# Changing a minibinder against a GFA family protein

An arginine on a loop of the target, a GFA family protein from Pseudomonadota, meets both helices of a 64-residue minibinder. Arginine offers a partner a flexible hydrocarbon stem to lean on and a positive tip that can donate hydrogen bonds. Every structure and outcome here is computed, with the effect of each change inferred from a predicted interface and nothing measured.

Target sequence: MRYEGGCLCRTVRYVSDAAPINERICHCRLCQRAIGASFNARLLFRIEDVSIEGPVRTYNSSQSLKRGFCPECGTTLFSMRESAGVMGITAGSLDDPGLFKPADHIWTSSRQPWLCLSDGLTEYPEAP

Starting binder sequence: GKKLSKKERKKLKRKIRRKIIRAYFRLNWKVVKKMRKLGASLEEIQAVGKKIDAEWRKALELVK

The predicted pose of the binder on its target:
């Protein structure tokens, strides 16, 4: 499976031919604030399996986690844990949204109160 | 010598494919930047970008 995507303005592009390590929807408050959305749906890859180019800028949202975004249009593209060698590509930045097959929801204890989860996926109140 | 194992050849092919992708994505960046400076719409930029995508996919098939 080939995963292609990028930011809204197309200045940043990425591709991976690898299977993601996991596919997950995170409802933690840090994710909600960081991307300005109700949750963070993302595909986790090894950093070495993703080819990405463009003027990505980063922000350290914690000591171990940096988030990459396009400075031209604001799209959040990834979250990265360099020490673990992994990066989570935002599912919303995929060219084909049908490629994202989430397995579960994490941190549902802080999910947006208006959001009803009825997709039948496993729910973890915190980490799995 | 210059003899490469099967594993070494696979690693080299992967490195070449990454270089091709990098070259095309840097081209994409330059083209998008120029088109925006000239006032192109997002739709026009995406259309040209899709043509660039078709080309790097073709190039990768040649290195399989």
């Amino acid at each position: 499976m080939r995963y292609e995507g990028g930011c809204l303005c197309r200045t940043v592009r990425y591709v991976s031919d690898a299977a993601p390590i996991n596919e997950r929807i995170c409802h933690c408050r840090l994710c909600q604030r960081a991307i300005g959305a109700s949750f963070n749906a993302r595909l986790l890859f090894r950093i070495e399996d993703v080819s990405i180019e463009g003027p990505v800028r980063t922000y350290n949202s914690s000591q171990s986690l940096k988030r990459g975004f396009c400075p031209e249009c604001g799209t959040t593209l990834f979250s990265m844990r360099e020490s673990a060698g992994v990066m989570g590509i935002t599912a919303g930045s995929l060219d084909d949204p049908g490629l994202f097959k989430p397995a579960d929801h994490i941190w549902t204890s802080s999910r947006q109160p208006w959001l009803c989860l009825s997709d039948g996926l496993t729910e973890y109140p915190e980490a799995p | 010598g210059k003899k490469l194992s099967k594993k070494e050849r696979k690693k080299l092919k992967r490195k070449i494919r990454r270089k091709i992708i990098r070259a095309y994505f840097r081209l994409n960046w330059k083209v998008v930047k120029k088109m925006r400076k000239l006032g192109a719409s997002l739709e026009e930029i995406q259309a040209v970008g899709k043509k660039i995508d078709a080309e790097w996919r073709k190039a990768l098939e040649l290195v399989k």

That arginine is target R10, surrounded at the start by binder N28 and V32 from helix 1 and I45, G49 and D53 from helix 2. Helix 1 also crosses the target strands that carry R13, Y14, V15 and E53. Each mutant is made from the best design so far and compared with it, and its changes are carried forward only where stated.

## V32L+G49A

Binder V32 rests against target R10, while the backbone of binder G49 hydrogen-bonds to the same arginine. Both changes add a carbon. Honestly, the V32L+G49A mutant looks like a large step backward in predicted binding.

The model cannot place this binder reliably, so there are no new contacts to read. Space around the arginine may be tight, though the pair does not show how much each change matters.

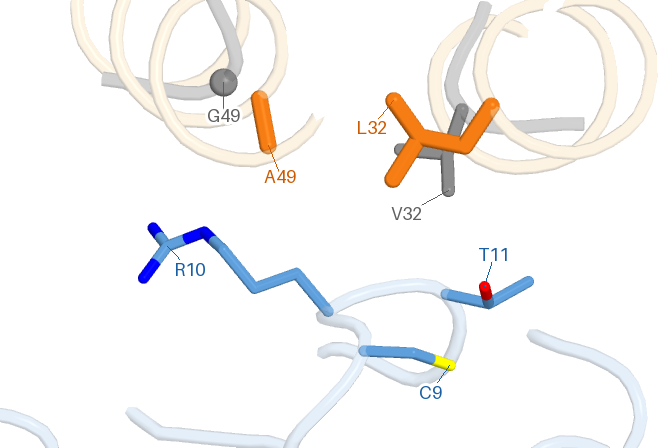
V32L+G49A beside target C9, R10 and T11, with old side chains in gray, new ones in orange and target residues in blue. In every panel, a dashed line is a polar contact in that particular model; only those that persist from model to model count as bonds in the text.

## K50N

Binder K50, on helix 2, only grazes target R10. Against the target, K50N makes for an essentially unchanged binder in the prediction.

Asparagine keeps the same faint contact, which suggests that the lysine's positive charge contributes little here.

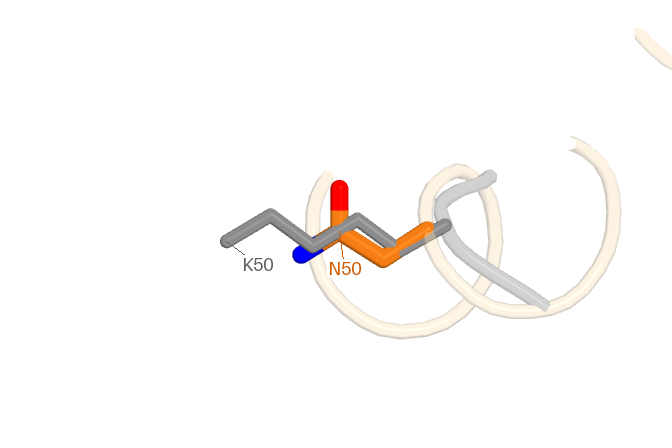
K50N, with no target residue near enough to be drawn.

## I45Y+D53K

Binder I45 leans on target R10. Binder D53 forms salt bridges with target R10 and R13, although it also lies near the target's acidic E4 and D95. Computed against the best design so far, I45Y+D53K is strongly negative for binding.

No dependable bound arrangement emerges. Lysine would put a positive charge beside the target arginines, and tyrosine could crowd the site. Either might account for the loss.

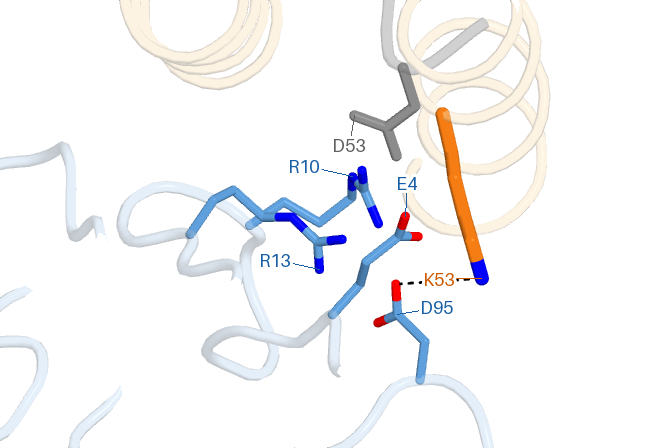
D53K among target E4, R10, R13 and D95.

## R22F+V32L

On helix 1, binder R22 lies against target E53 and forms a salt bridge with it, while binder V32 touches target R10. The predicted consequence of R22F+V32L is greatly weakened binding.

The binder's position becomes uncertain. Phenylalanine cannot replace a charge pair, and V32L has now appeared in two poor mutants. That casts suspicion on the leucine without isolating its effect.

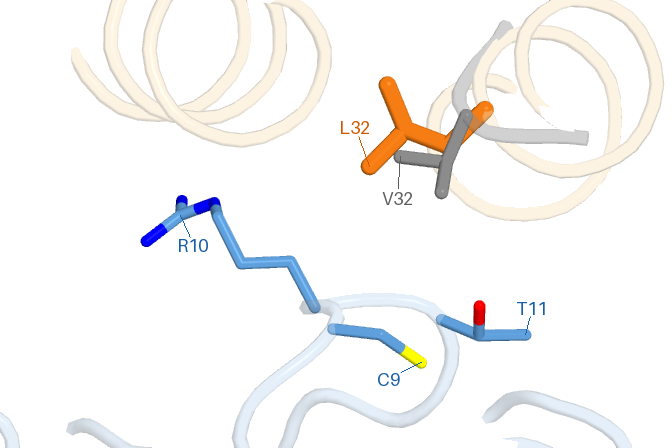
V32L next to target C9, R10 and T11.

## R57S

Binder R57, on helix 2, makes a salt bridge with E4 on a target strand. For binding to this target, R57S is predicted to be unfavorable.

Serine only brushes target R2, and contacts shift elsewhere. Binder F25 and L60 gain target S51 and R2 respectively, and binder Q46 hydrogen-bonds to the backbone of target L8. Meanwhile, target E53 loses its packing with binder R22 and its salt bridge with binder R26, and binder W29 leaves target G54. The gains apparently do not repay the lost charge pairs.

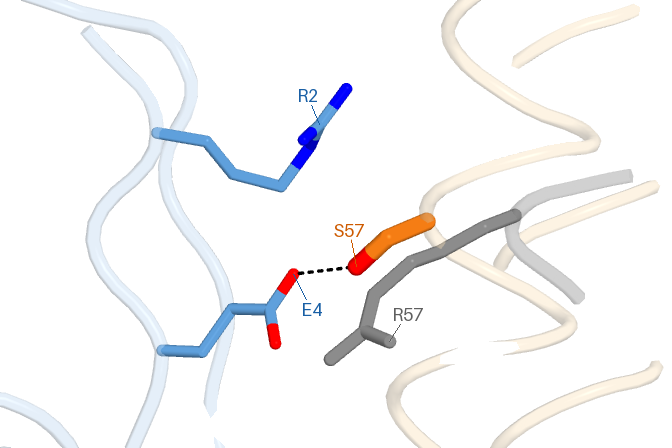
R57S near target R2 and E4.

## K50Y

The change K50Y puts an aromatic ring where the binder's lysine just reaches target R10. The binder's modelled hold on the target is looser.

Tyrosine makes equally little contact with that arginine, so the contacts do not explain why it fares worse when asparagine is tolerated.

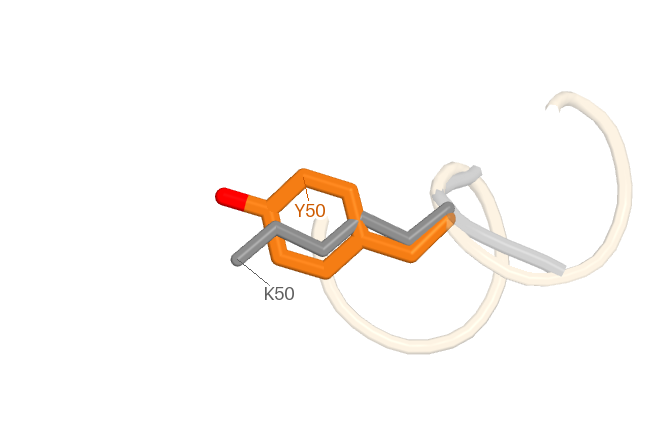
K50Y, with no target residue close enough to appear.

## F25N

Binder F25 projects from helix 1 onto the strand residues R13, Y14, V15 and E53 of the target. Honestly, the F25N mutant looks like a major setback for predicted binding.

The model finds no convincing way to seat it. A small polar amide is probably a poor cover for this patch, where the target's valine and the stems of its charged residues offer nonpolar surface.

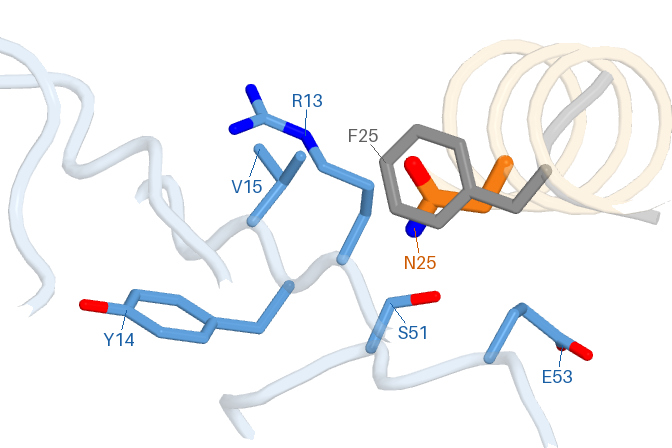
F25N facing target R13, Y14, V15, S51 and E53.

## L38A+W56M

Binder L38, on helix 1, has no consistent contact with the target, whereas W56, on helix 2, lies against target R2, E4 and V15. Against the target, L38A+W56M makes for a better predicted binder, and both changes are carried forward.

Binder A38 remains out of steady contact, M56 lightly touches target E4, and binder I21 gains contact with target S51. A flexible methionine may let the helices settle more comfortably than bulky tryptophan does. An indirect effect of L38A is also possible, so the credit belongs to the pair.

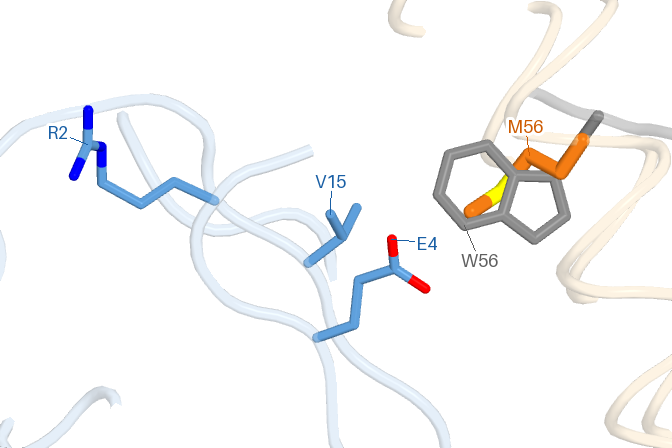
W56M beside target R2, E4 and V15.

## M56A

The new binder M56 has only a glancing contact with target E4, and M56A cuts it back to a methyl group. Compared with the best design so far, the computed outcome is negative for binding.

Alanine has no lasting target contact, and binder I21 loses target S51. Methionine seems to fill useful space even though its direct contact looks modest.

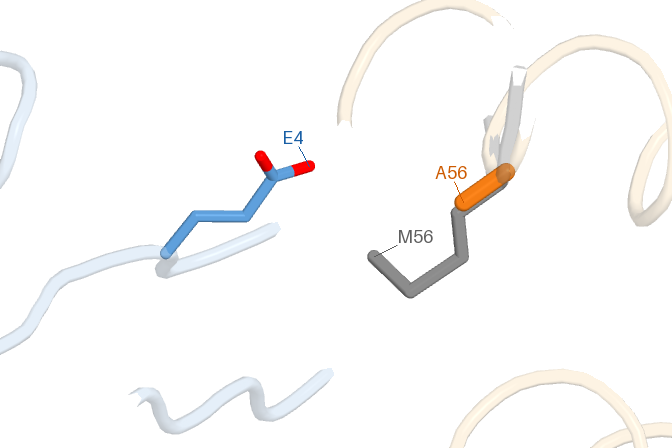
M56A near target E4.

## W29R

Binder W29, on helix 1, covers the target's loop residues T11, G54 and P55. The expected consequence of W29R is roughly preserved binding, and tryptophan stays in the design.

Arginine retains the contact with target P55. Its long stem and flat tip may stand in for part of the ring, so an aromatic residue does not appear essential.

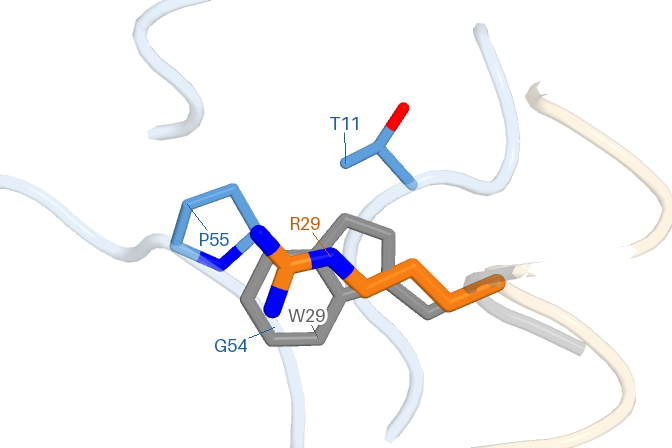
W29R alongside target T11, G54 and P55.

## F25V+N28M

Binder F25 covers target R13, Y14, V15 and E53, and binder N28 hydrogen-bonds to both the backbone and the side chain of target R10. The model rates F25V+N28M as highly unfavorable for binding.

It gives no trustworthy complex. Valine may be too short to cover the strands, and methionine cannot reproduce the amide's hydrogen bonds, but these costs cannot be separated.

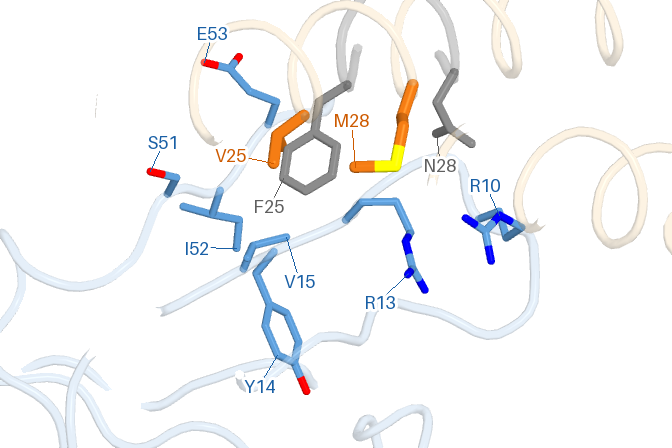
F25V+N28M with target R10, R13, Y14, V15, S51, I52 and E53.

## L42Q

The change L42Q makes a helix 2 position polar where the binder's leucine touches target L8 and C9. The predicted hold on the target is neither tighter nor looser, so leucine stays.

Glutamine hydrogen-bonds to the backbone of target L8. Binder R36 also trades its hydrogen bond to target T11 and its salt bridge with target E72 for a hydrogen bond to the backbone of target C9. Accessible backbone groups probably let this loop accept a polar partner as readily as a nonpolar one.

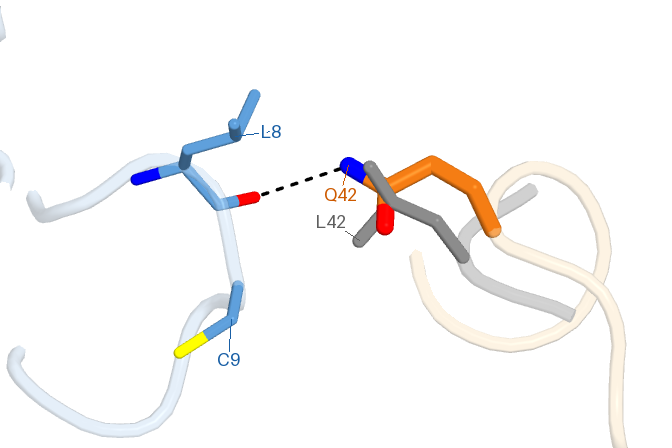
L42Q next to target L8 and C9.

## F25W

F25W enlarges the binder ring that sits on target R13, Y14, V15 and E53. Honestly, this mutant looks like a long step backward in the prediction.

Tryptophan touches the same target residues, while binder I21 loses target S51. So small a difference hardly explains so large a drop. The larger ring may fit awkwardly, since having the same neighbors does not guarantee the same fit.

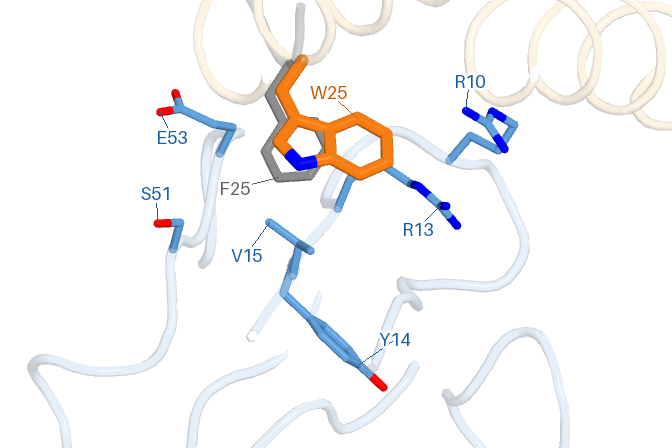
F25W with target R10, R13, Y14, V15, S51 and E53.

## F25L

F25L replaces the same binder ring, over target R13, Y14, V15 and E53, with a branched aliphatic side chain. Against the target, it makes for a better binder in the model, and it joins L38A+W56M in the best design so far.

Leucine keeps those neighbors and adds target S51 and I52. Binder R18 gains salt bridges with target D17 and D49, and binder R26 settles against target E53. In exchange, binder I21 leaves target S51, binder L42 leaves target L8, and binder R22 loses its salt bridge with target E53. Leucine plausibly keeps the patch covered while letting helix 1 sit more snugly on the strands.

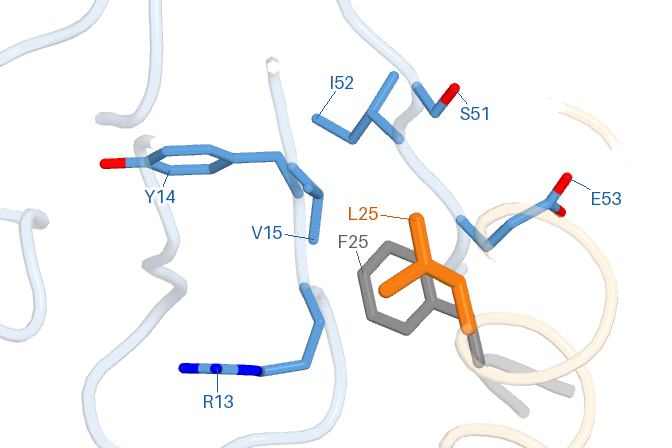
F25L over target R13, Y14, V15, S51, I52 and E53.

## W29I

In this design, binder W29 rests on target G54 and P55. Computed against the best design so far, W29I comes out negative for binding.

Isoleucine touches target E53 and G54 but misses P55. Binder L25 loses target Y14 and V15, and binder R18 loses its salt bridge with target D17, although binder L42 and Q46 pick up contacts with target L8. Reach may be what matters, because the tolerated arginine also extends to target P55, albeit in an earlier design.

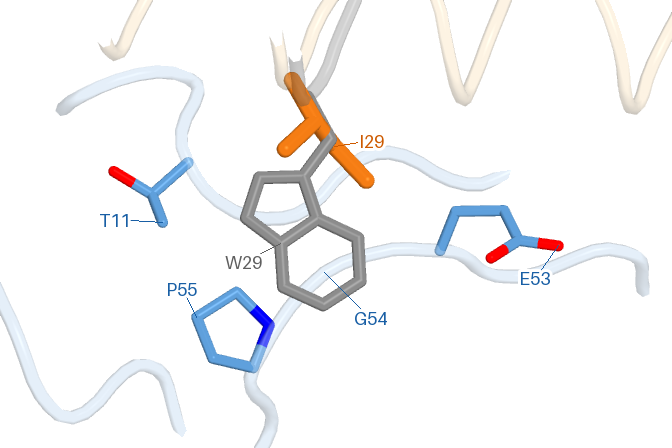
W29I near target T11, E53, G54 and P55.

## L25F+K50I

Binder L25 spans target R13 to V15 and S51 to E53, while binder K50 skims target R10. The modelled consequence of L25F+K50I is weakened binding.

Phenylalanine gives up target S51 and I52, and binder R18 loses its salt bridges, while some earlier contacts return, including the pairing of binder R22 with target E53. Binder I50 stays at the fringe. Undoing F25L could explain the result, leaving the contribution of K50I unknown.

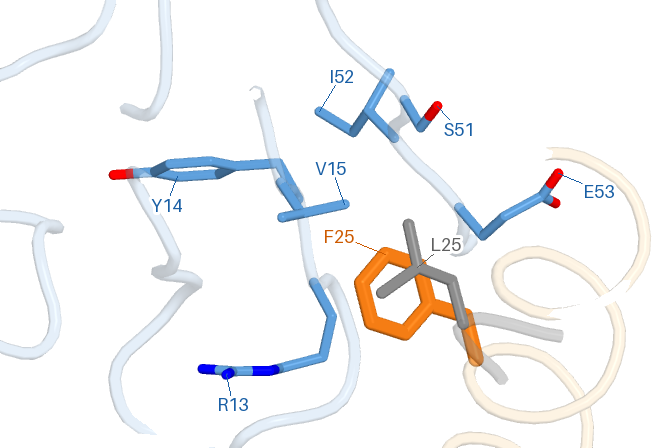
L25F against target R13, Y14, V15, S51, I52 and E53.

## G49A

Binder G49 hydrogen-bonds to target R10 through its backbone, and here it gains a methyl group with no accompanying change. G49A is predicted to be unfavorable against this target.

Alanine presses against target R10 in place of that hydrogen bond. The arginine also loses its side-chain hydrogen bond with binder N28 and its contact with binder I45, and farther away binder R18 parts from target D17. Glycine probably helps by leaving room for the target arginine to reach its partners.

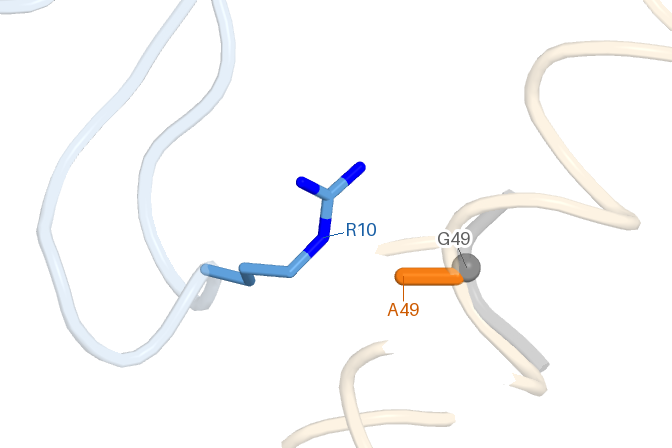
G49A beside target R10.

## L25Y+R26T

Binder L25 sits on the target strands, and its neighbor R26 lies along target E53 and forms a salt bridge with it. With L25Y+R26T, the binder's computed hold is far looser.

Tyrosine hydrogen-bonds to the backbone of target Y14 but misses target S51 and I52, and threonine makes no persistent contact. Binder R22 regains its salt bridge with target E53, while binder R18 loses its own and binder M56 slips off target E4. Extra bulk and the removed arginine may both contribute.

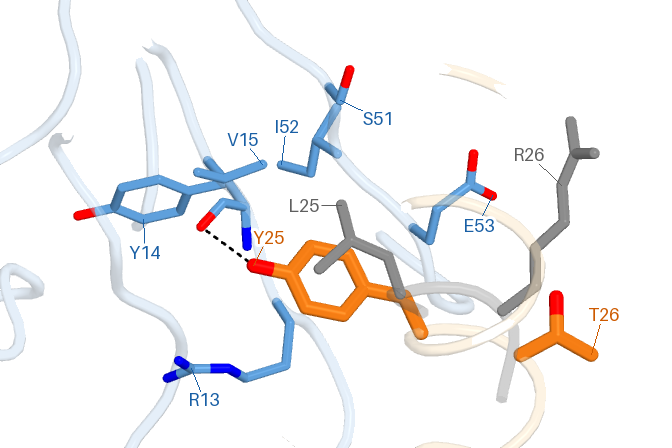
L25Y+R26T with target R13, Y14, V15, S51, I52 and E53.

## I21L+L25Y

Binder I21 touches target V15, one helical turn from where binder L25 covers the strands. Honestly, the I21L+L25Y mutant looks like a large step backward for predicted binding.

Binder L21 keeps target V15, but tyrosine contacts only target Y14, V15 and E53. Binder R18 again loses its salt bridges, and binder R26 no longer lies against target E53. Tyrosine is the likelier cause, given how the other rings fare here, although it is never tested alone.

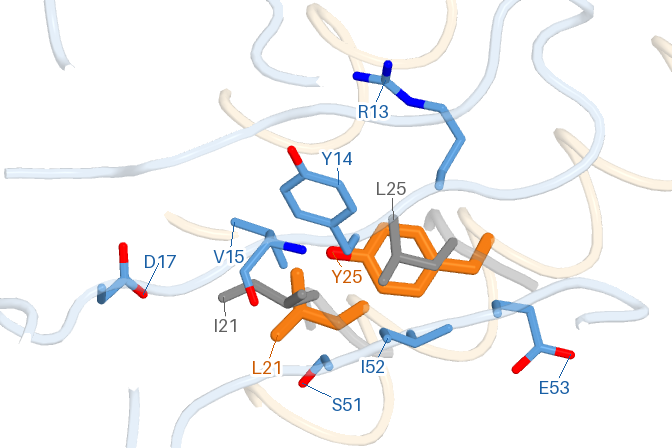
I21L+L25Y with target R13, Y14, V15, D17, S51, I52 and E53.

## The resulting design: F25L+L38A+W56M

The best design overall carries F25L+L38A+W56M. It is predicted to bind far better than the starting design, and its interface is modelled with confidence.

Final binder sequence: GKKLSKKERKKLKRKIRRKIIRAYLRLNWKVVKKMRKAGASLEEIQAVGKKIDAEMRKALELVK

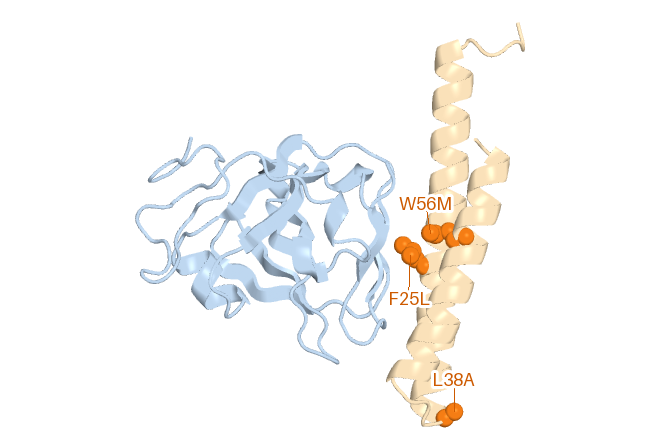
The whole final complex, with the target in pale blue, the binder in pale orange and the side chains that differ from the start as orange spheres.

## What this target wants from a binder

The predictions favor an uncrowded cradle for target R10. Binder N28 and the backbone of G49 supply hydrogen bonds, D53 supplies negative charge, and V32 and I45 provide nonpolar walls. The case for glycine is the most direct, since even alanine costs predicted binding. The other positions are tested only in pairs, all of which fare much worse.

On the target strands, the predictions favor a medium-sized nonpolar side chain at binder position 25. Leucine does better than phenylalanine, while polar asparagine and bulky tryptophan do far worse, as do the pairs containing valine or tyrosine. Binder position 29 seems to need enough length to reach target P55. At binder position 56, methionine is preferred to alanine and, in company with L38A, to tryptophan.

Around these positions, the favored design matches the target's acids with arginines: binder R17 with target D17, binder R18 with target D17 and D49, binder R26 with target E53, binder R36 with target E72, and binder R57 with target E4. Only R57 is tested alone, and replacing it with serine weakens predicted binding. There is more freedom at binder position 42, which accepts glutamine, and at position 50, which accepts asparagine but does worse with tyrosine.